User: The target is a bacterial DUF779 domain-containing protein.

Target sequence: MPAPARVEATAEALLWIARLREKHGPLMFYQHHGCCQGGPAPVCLPEGEYRLGDADVLLGEIGGCAFYMSGWQFEQWRTIQTIIDVAPGQGSGFSIEAPECVCFFTRLRVFTDAEVSLLAEVGEPPTLGSGNGPGFEAPHSSLMY

Starting minibinder sequence: MSSVEVTKEGNEYIIRLNKDGGEITFILQLPEDKEYSPEEVIDIFLEHFPWVVDYVEEIRKSQ

The predicted pose of the binder on its target:
């Protein structure tokens, strides 16, 4: 039995990701923990336009786009599946989908105990800078929430 | 005014926090092998959103 993905996208979100990639080229997602925008939601930006730190985690991929979150948030969400959906709305001005009048948003699913066991066998998702050296210190921006 | 509300819609629990200056909404799916009380849902939610722990605990004390 394969382990579940830590991040997935709905069929509607995948359609939008494909449209946005066609228009804008390679994209990335960064999950915010939900304090700033009325609930949990990722920001979607062109690849390379978000400043990633060494403690950020590559959680997986959706629609061919790398999906990241902070290591601090990952520690809190180890047993949570991140499910990205999309709805009509007044998107964030910082996210690439906003001019299309849609918003990506995050549904949360608690993994079952069996799924947690399978994830433990696969190992943890990598951090961006923790490979072989003393790491980049955690960003002080945690004071923002 | 501050409050926390939990409703169930289909297989999802909708958690609405009213915090000074706005409303925050979480959509949470739990394993379907049992029913969860609103307090159990809140307890599971607080495990994953530590920034609201003190806030929700103050609401519980005032009830």
């Amino acid at each position: 039995m394969p382990a579940p993905a830590r991040v997935e996208a709905t069929a509607e979100a995948l359609l939008w990701i494909a449209r946005l990639r066609e228009k804008h080229g390679p994209l990335m997602f960064y999950q915010h923990h939900g304090c700033c925008q009325g609930g949990p939601a990722p920001v979607c930006l062109p690849e390379g336009e978000y400043r990633l730190g060494d403690a950020d985690v590559l959680l997986g991929e959706i629609g061919g786009c790398a999906f990241y979150m902070s290591g601090w948030q990952f520690e809190q969400w180890r047993t949570i599946q991140t499910i990205i959906d999309v709805a009509p709305g007044q998107g964030s001005g910082f996210s690439i989908e906003a001019p299309e009048c849609v918003c990506f948003f995050t549904r949360l699913r608690v993994f079952t105990d069996a799924e947690v066991s399978l994830l433990a066998e696969v190992g943890e998702p990598p951090t961006l800078g923790s490979g072989n050296g003393p790491g980049f210190e955690a960003p002080h921006s945690s004071l923002m929430y | 005014m501050s409050s926390v509300e939990v409703t169930k819609e289909g297989n999802e629990y909708i958690i609405r926090l009213n915090k000074d200056g706005g409303e925050i909404t979480f959509i949470l799916q739990l394993p379907e092998d049992k029913e969860y009380s609103p307090e159990e849902v809140i307890d599971i939610f607080l495990e994953h959103f530590p920034w609201v722990v003190d806030y929700v605990e103050e609401i519980r004390k005032s009830q």

Reply: All structures and binding changes discussed here are computational predictions, not observations.

User: The first mutant changes binder glutamate 23 to lysine, glutamine 29 to tyrosine and leucine 30 to phenylalanine. Glu23 grazes target Gly38, Gln29 lies against target Arg109 and pairs backbones with Leu108 and Val110, and Leu30 rests on that valine. Does this favour binding or disfavour it?

Reply: The prediction disfavours it, so the starting design stays. Tyr29 keeps those contacts and adds target Arg107, Phe30 stays on Val110, and binder Pro31 reaches target Thr112, while Lys23 has no stable partner. These contacts do not readily explain the decline.

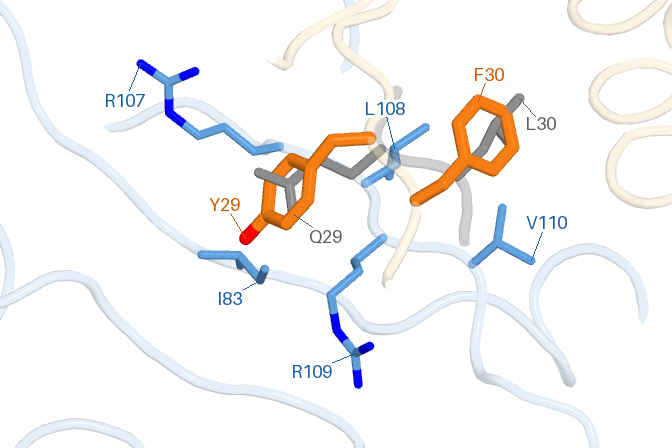
Glutamine 29 to tyrosine and leucine 30 to phenylalanine near target Arg107, Arg109 and Val110, with old side chains gray, new ones orange and target residues blue. In every panel, a dashed line is a polar contact in that particular model; the description keeps to bonds found in a majority of the models.

User: Binder Ile24 skims target Gly34, Gly38 and Gly39, and Trp51 leans on target Cys35. Does changing isoleucine 24 to arginine and tryptophan 51 to aspartate strengthen binding?

Reply: Yes, predicted binding strengthens, making this the best design so far. Arg24 brushes target His33 and Gly38, and Asp51 brushes target Trp72. A small polar residue may suit position 51 better than a bulky ring, though either substitution could be responsible.

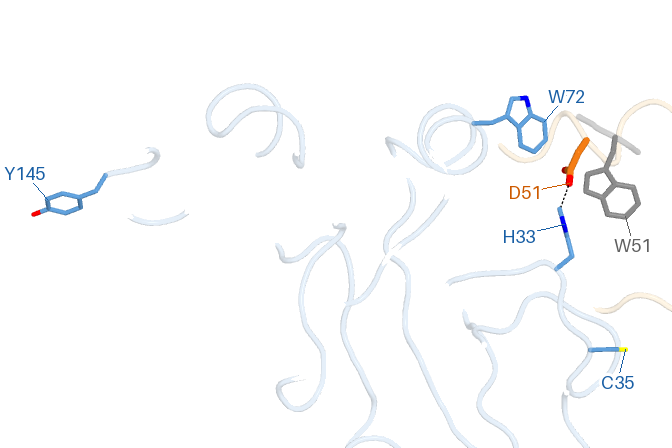
Tryptophan 51 to aspartate, with target His33, Cys35 and Trp72.

User: Binder Glu23 grazes target Gly38, while Phe49 sits against target Trp77 and Leu108. Does changing glutamate 23 to proline and phenylalanine 49 to tyrosine weaken or strengthen the association?

Reply: It does neither in the model, so neither is kept. Tyr49 retains both partners and adds target His33, Pro23 skims target Gln37 and Gly38, and binder Arg24 settles on that glycine. The two aromatic rings probably do much the same job.

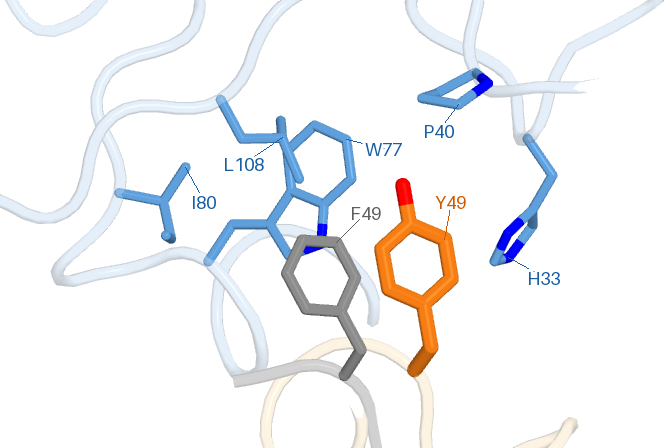
Phenylalanine 49 to tyrosine, with target His33, Trp77 and Leu108.

User: Binder Glu12 forms a salt bridge with target Arg107, Glu23 grazes target Gly38, and Leu28 meets target Leu108. Up, down or flat: how does changing glutamate 12 to aspartate, glutamate 23 to arginine and leucine 28 to asparagine affect binding?

Reply: Sharply down, the model predicts. Asp12 keeps the bridge and Arg23 the glancing contact, but Asn28 hardly reaches Leu108. Putting a polar amide at a hydrophobic contact plausibly costs more than binder His48 and Asp51 gain in new packing.

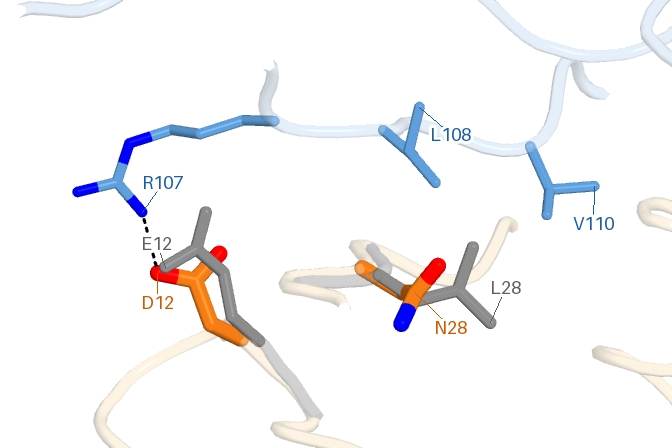
Leucine 28 to asparagine and glutamate 12 to aspartate, with target Arg107, Leu108 and Val110.

User: Binder Ile27 lies against target Phe105 and Arg107 and pairs backbones with Leu108, while Pro50 touches target Gln76. Does changing isoleucine 27 to glutamate and proline 50 to histidine tend to improve or spoil binding?

Reply: It is predicted to spoil it badly. Glu27 keeps the backbone bond but trades its packing for a salt bridge with Arg107. His50 stays on Gln76 and adds a hydrogen bond. The new polar contacts may not repay the lost hydrophobic cover, although removing proline could also matter.

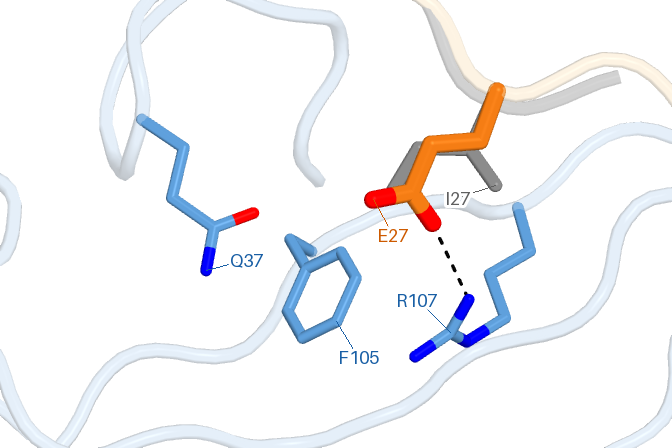
Isoleucine 27 to glutamate, with target Gln37, Phe105 and Arg107.

User: Binder Glu12 bridges to target Arg107, Phe26 covers target Pro40, and Asp51 brushes target Trp72. Should I expect glutamate 12 to aspartate, phenylalanine 26 to leucine and aspartate 51 to proline to boost binding?

Reply: No, expect a steep decline. The model cannot place this mutant reliably on the target, so there are no contacts to interpret. Proline might distort the binder's second helix, but its effect is not separated here.

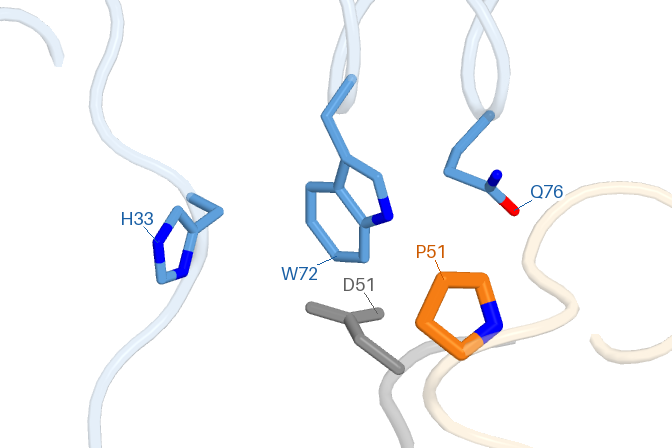
Aspartate 51 to proline, with target His33, Trp72 and Gln76.

User: What about glutamate 12 to methionine, glutamine 29 to phenylalanine and aspartate 51 to serine? The old residues contact target Arg107, the Leu108 to Val110 stretch and, faintly, Trp72, respectively. Does this favour binding or disfavour it?

Reply: The prediction strongly disfavours it. No trustworthy bound arrangement emerges, leaving the cause unresolved among the three substitutions.

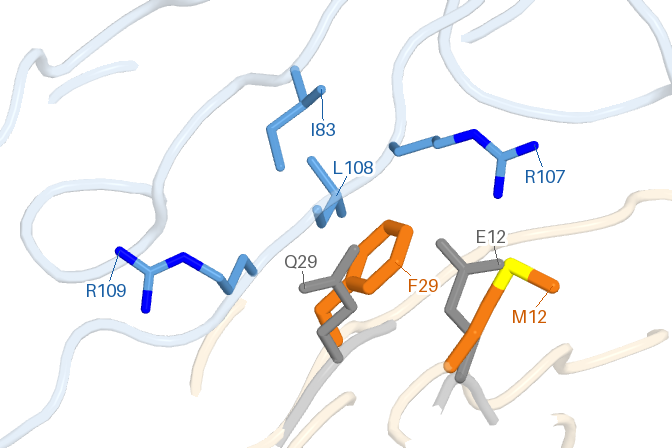
Glutamine 29 to phenylalanine and glutamate 12 to methionine, with target Arg107, Leu108 and Arg109.

User: Binder Lys34 sits in a loop with no lasting target contact. Does lysine 34 to glycine strengthen binding?

Reply: No, predicted binding gets weaker. Gly34 has no partner either, and binder Leu30 loses its packing against target Val110, although binder His48 and Asp51 gain contacts. Glycine may loosen the loop and unsettle the interface indirectly.

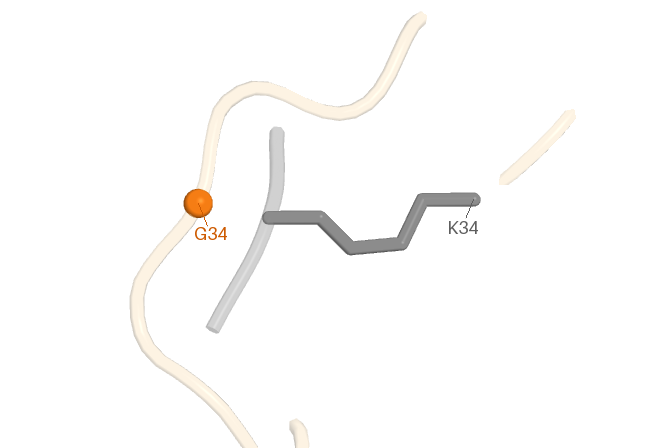
Lysine 34 to glycine, with no target residue near enough to draw.

User: Binder Phe49, also in a loop, rests on target Trp77 and Leu108. Does phenylalanine 49 to valine weaken or strengthen the association?

Reply: It strengthens it in the model, and Val49 joins the best design so far. Valine only lightly touches target Gln76, Trp77, Ile80 and Leu108. However, binder His48 now meets target Val110, and binder Asp51 lies against Gln76 and hydrogen-bonds to Trp77. The smaller side chain seems to let its neighbours settle closer.

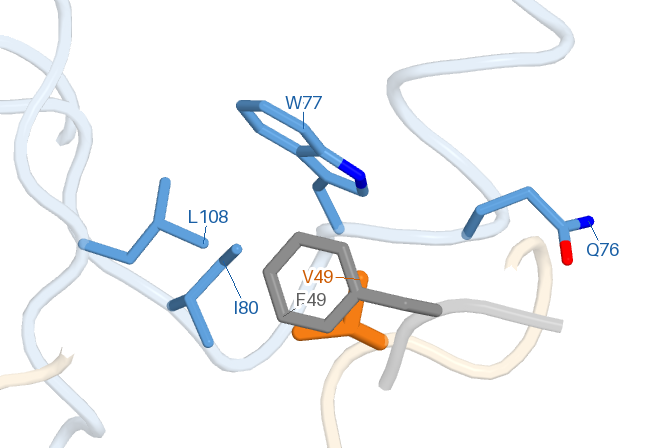
Phenylalanine 49 to valine, with target Gln76, Trp77, Ile80 and Leu108.

User: His48, in the binder's first helix, hydrogen-bonds to target Thr79 and contacts Ile80 and Val110. Up, down or flat: how does histidine 48 to asparagine affect binding?

Reply: Flat, by prediction, so histidine stays. Asn48 makes the same contacts, suggesting that an amide can stand in for the polar ring.

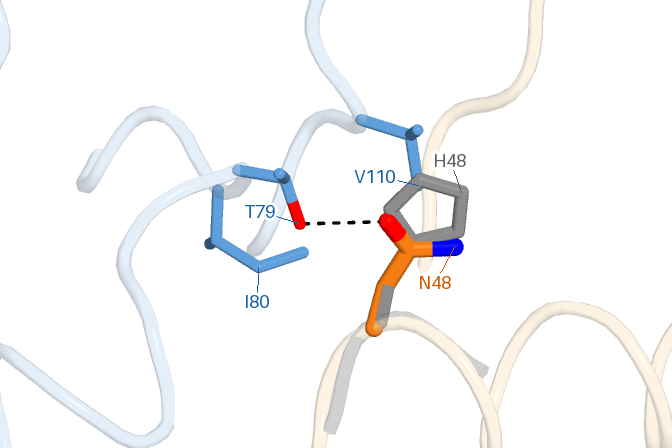
Histidine 48 to asparagine, with target Thr79, Ile80 and Val110.

User: Binder Glu23 grazes target Gly38, Leu30 rests on target Val110, and Pro31 has no stable partner. Does changing glutamate 23 to valine, leucine 30 to proline and proline 31 to alanine tend to improve or spoil binding?

Reply: It tends to improve modelled binding, and all three carry forward. Val23 still grazes Gly38 and Pro30 eases off Val110, but Ala31 now nestles against target Val110 and Thr112. Shifting the proline may reshape this loop to fit, though no substitution is tested alone.

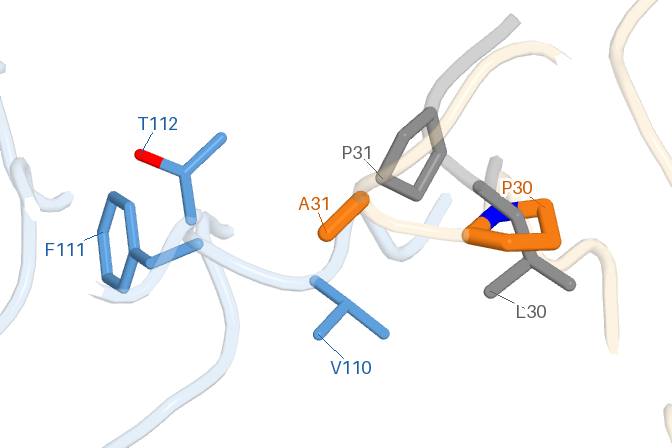
Proline 31 to alanine and leucine 30 to proline, with target Val110, Phe111 and Thr112.

User: Binder Asp51 now hydrogen-bonds to target His33 and Trp77 and lies against Trp72 and Gln76. Should I expect aspartate 51 to proline to boost binding?

Reply: No, expect a large decline. Pro51 holds none of those contacts, and binder Glu12 loses packing against target Arg107, though binder Arg24 gains a bond to the backbone of target His33. Proline's side chain cannot accept hydrogen bonds as a carboxylate does, and it may also strain the helix.

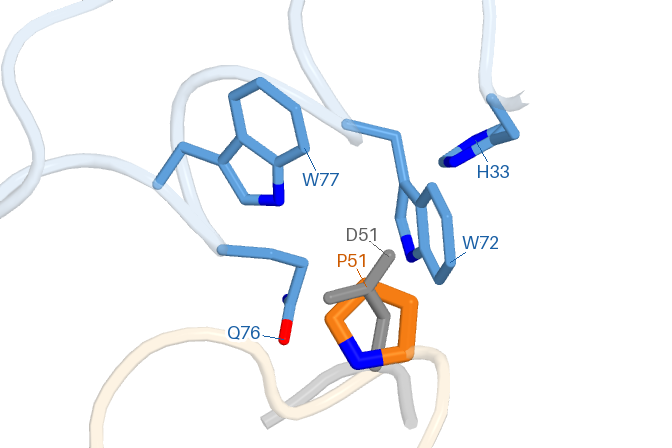
Aspartate 51 to proline, with target His33, Trp72, Gln76 and Trp77.

User: Binder Glu12 both lies against target Arg107 and pairs with its charge. Does glutamate 12 to histidine favour binding or disfavour it?

Reply: Neither, the prediction suggests, so glutamate stays. His12 only brushes Arg107, and binder Val49 loses packing against target Trp77. The salt bridge appears dispensable.

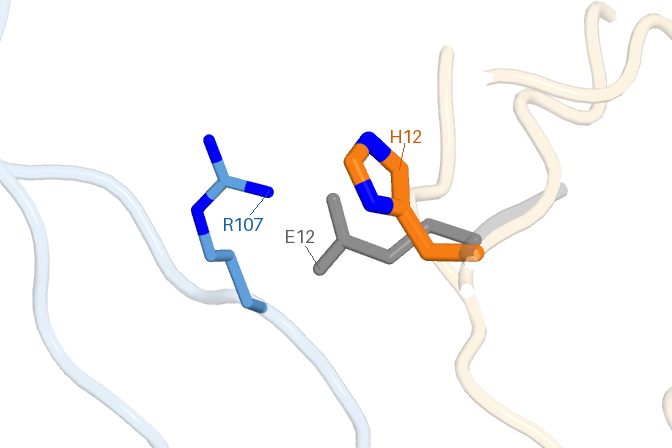
Glutamate 12 to histidine, with target Arg107.

User: In the best design so far, His48 still bonds to target Thr79 and touches Ile80 and Val110. Does histidine 48 to asparagine strengthen binding in this newer background?

Reply: No, computed binding stays about the same, and histidine remains. Asparagine again preserves the contacts, so this tolerance seems to survive the loop substitutions.

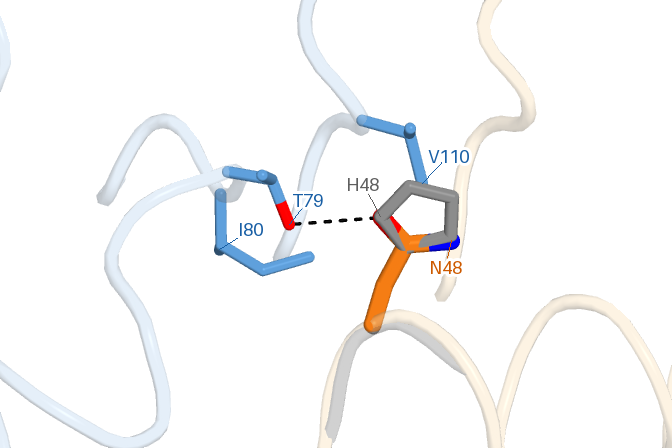
Histidine 48 to asparagine, beside target Thr79, Ile80 and Val110.

User: Binder Glu12 bridges to target Arg107, and Pro30 skims target Val110. Does changing glutamate 12 to alanine and proline 30 to leucine weaken or strengthen the association?

Reply: It weakens the predicted association. Ala12 scarcely reaches Arg107. Leu30 presses on Val110, but binder Ala31 loses its packing there and on target Thr112, and binder Val49 slips from target Ile80. Since histidine is tolerated at position 12, the altered loop is the likelier cause.

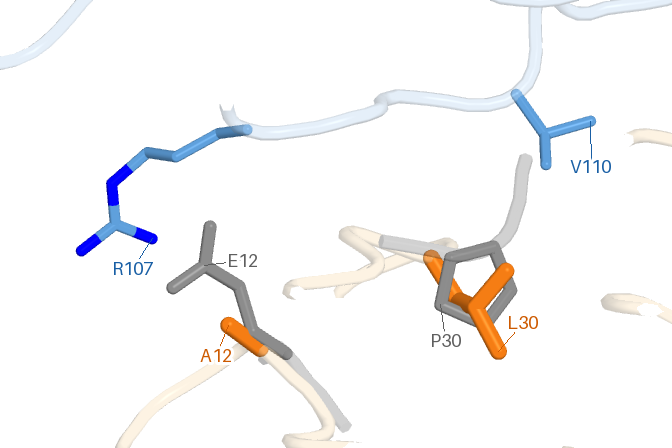
Glutamate 12 to alanine and proline 30 to leucine, with target Arg107 and Val110.

User: Binder Leu28 meets target Leu108, Ala31 touches target Val110 and Thr112, and Asp51 bonds to target His33 and Trp77. Up, down or flat: how does changing leucine 28 to isoleucine, alanine 31 to proline and aspartate 51 to tryptophan affect binding?

Reply: Far down in the model. Ile28 adds Val110, while Pro31 loses Thr112. Trp51 lies against target His33, Trp72 and Gln76 without aspartate's hydrogen bonds, and binder Val49 loses packing on target Trp77 and Ile80. The large ring may crowd this site, though the other substitutions could contribute.

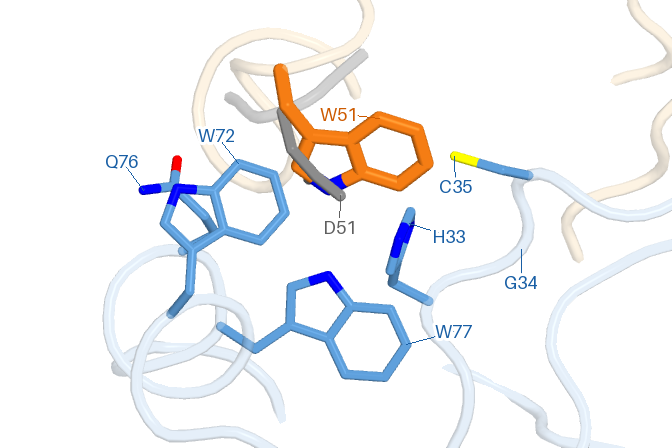
Aspartate 51 to tryptophan, with target His33, Trp72, Gln76 and Trp77.

User: Binder Glu12 bridges to target Arg107, Phe26 covers target Pro40, and Ile44 grazes target Val110. Should I expect glutamate 12 to aspartate, phenylalanine 26 to serine and isoleucine 44 to lysine to boost binding?

Reply: No, expect a decline. Asp12 keeps the bridge and binder Leu28 gains target Val110, but Ser26 hardly reaches Pro40 and Lys44 has no lasting target contact. Replacing two hydrophobic residues may cost packing at the interface or within the binder.

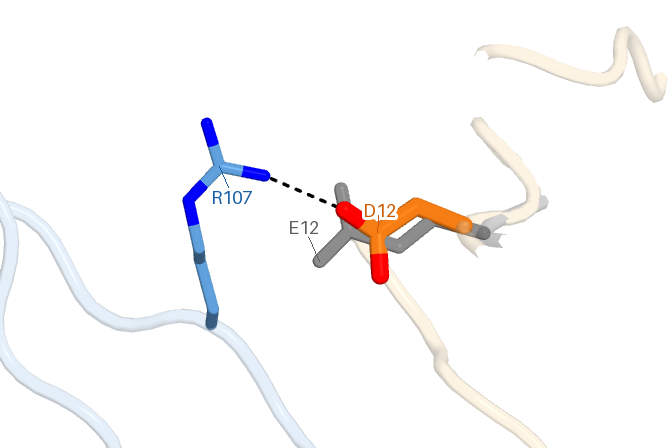
Glutamate 12 to aspartate, with target Arg107.

User: Which design is best overall?

Reply: It is the one carrying Val23, Arg24, Pro30, Ala31, Val49 and Asp51. Its predicted binding is far better than the starting design's, and its interface is modelled with confidence.

Final sequence: MSSVEVTKEGNEYIIRLNKDGGVRTFILQPAEDKEYSPEEVIDIFLEHVPDVVDYVEEIRKSQ

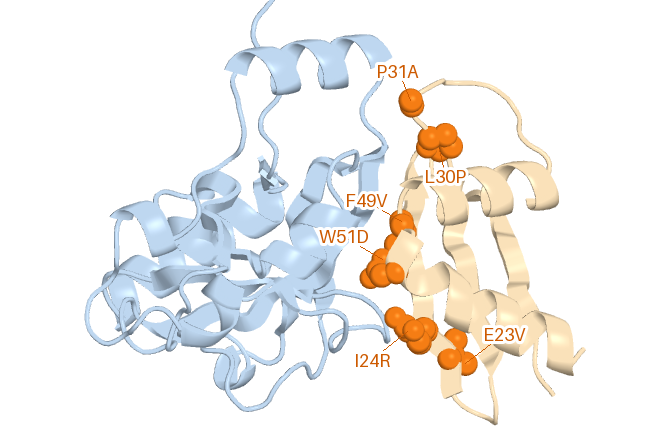
The final complex, with the target pale blue, the binder pale orange and side chains that differ from the start as orange spheres.

User: What does this target want from a binder?

Reply: The predictions favour a binder strand whose backbone bonds to target Gly38 through Thr25, and to target Leu108 and Val110 through Ile27 and Gln29. Hydrophobic side chains appear to support it: Phe26 on target Pro40, Ile27 on target Phe105 and Arg107, and Leu28 on target Leu108. Just beyond, Pro30 with a small Ala31 seems to suit target Val110 and Thr112.

At the second patch, they favour histidine or asparagine at binder position 48 for target Thr79, compact valine over an aromatic ring at 49 beside target Trp77 and Ile80, and aspartate at 51 to bond with target His33 and Trp77. The salt bridge from binder Glu12 looks optional.

They argue most directly against proline at binder position 51 and glycine at 34. Polar residues at 26 to 28, aromatics at 29 and tryptophan at 51 also look unfavourable, though that evidence comes only from combined substitutions.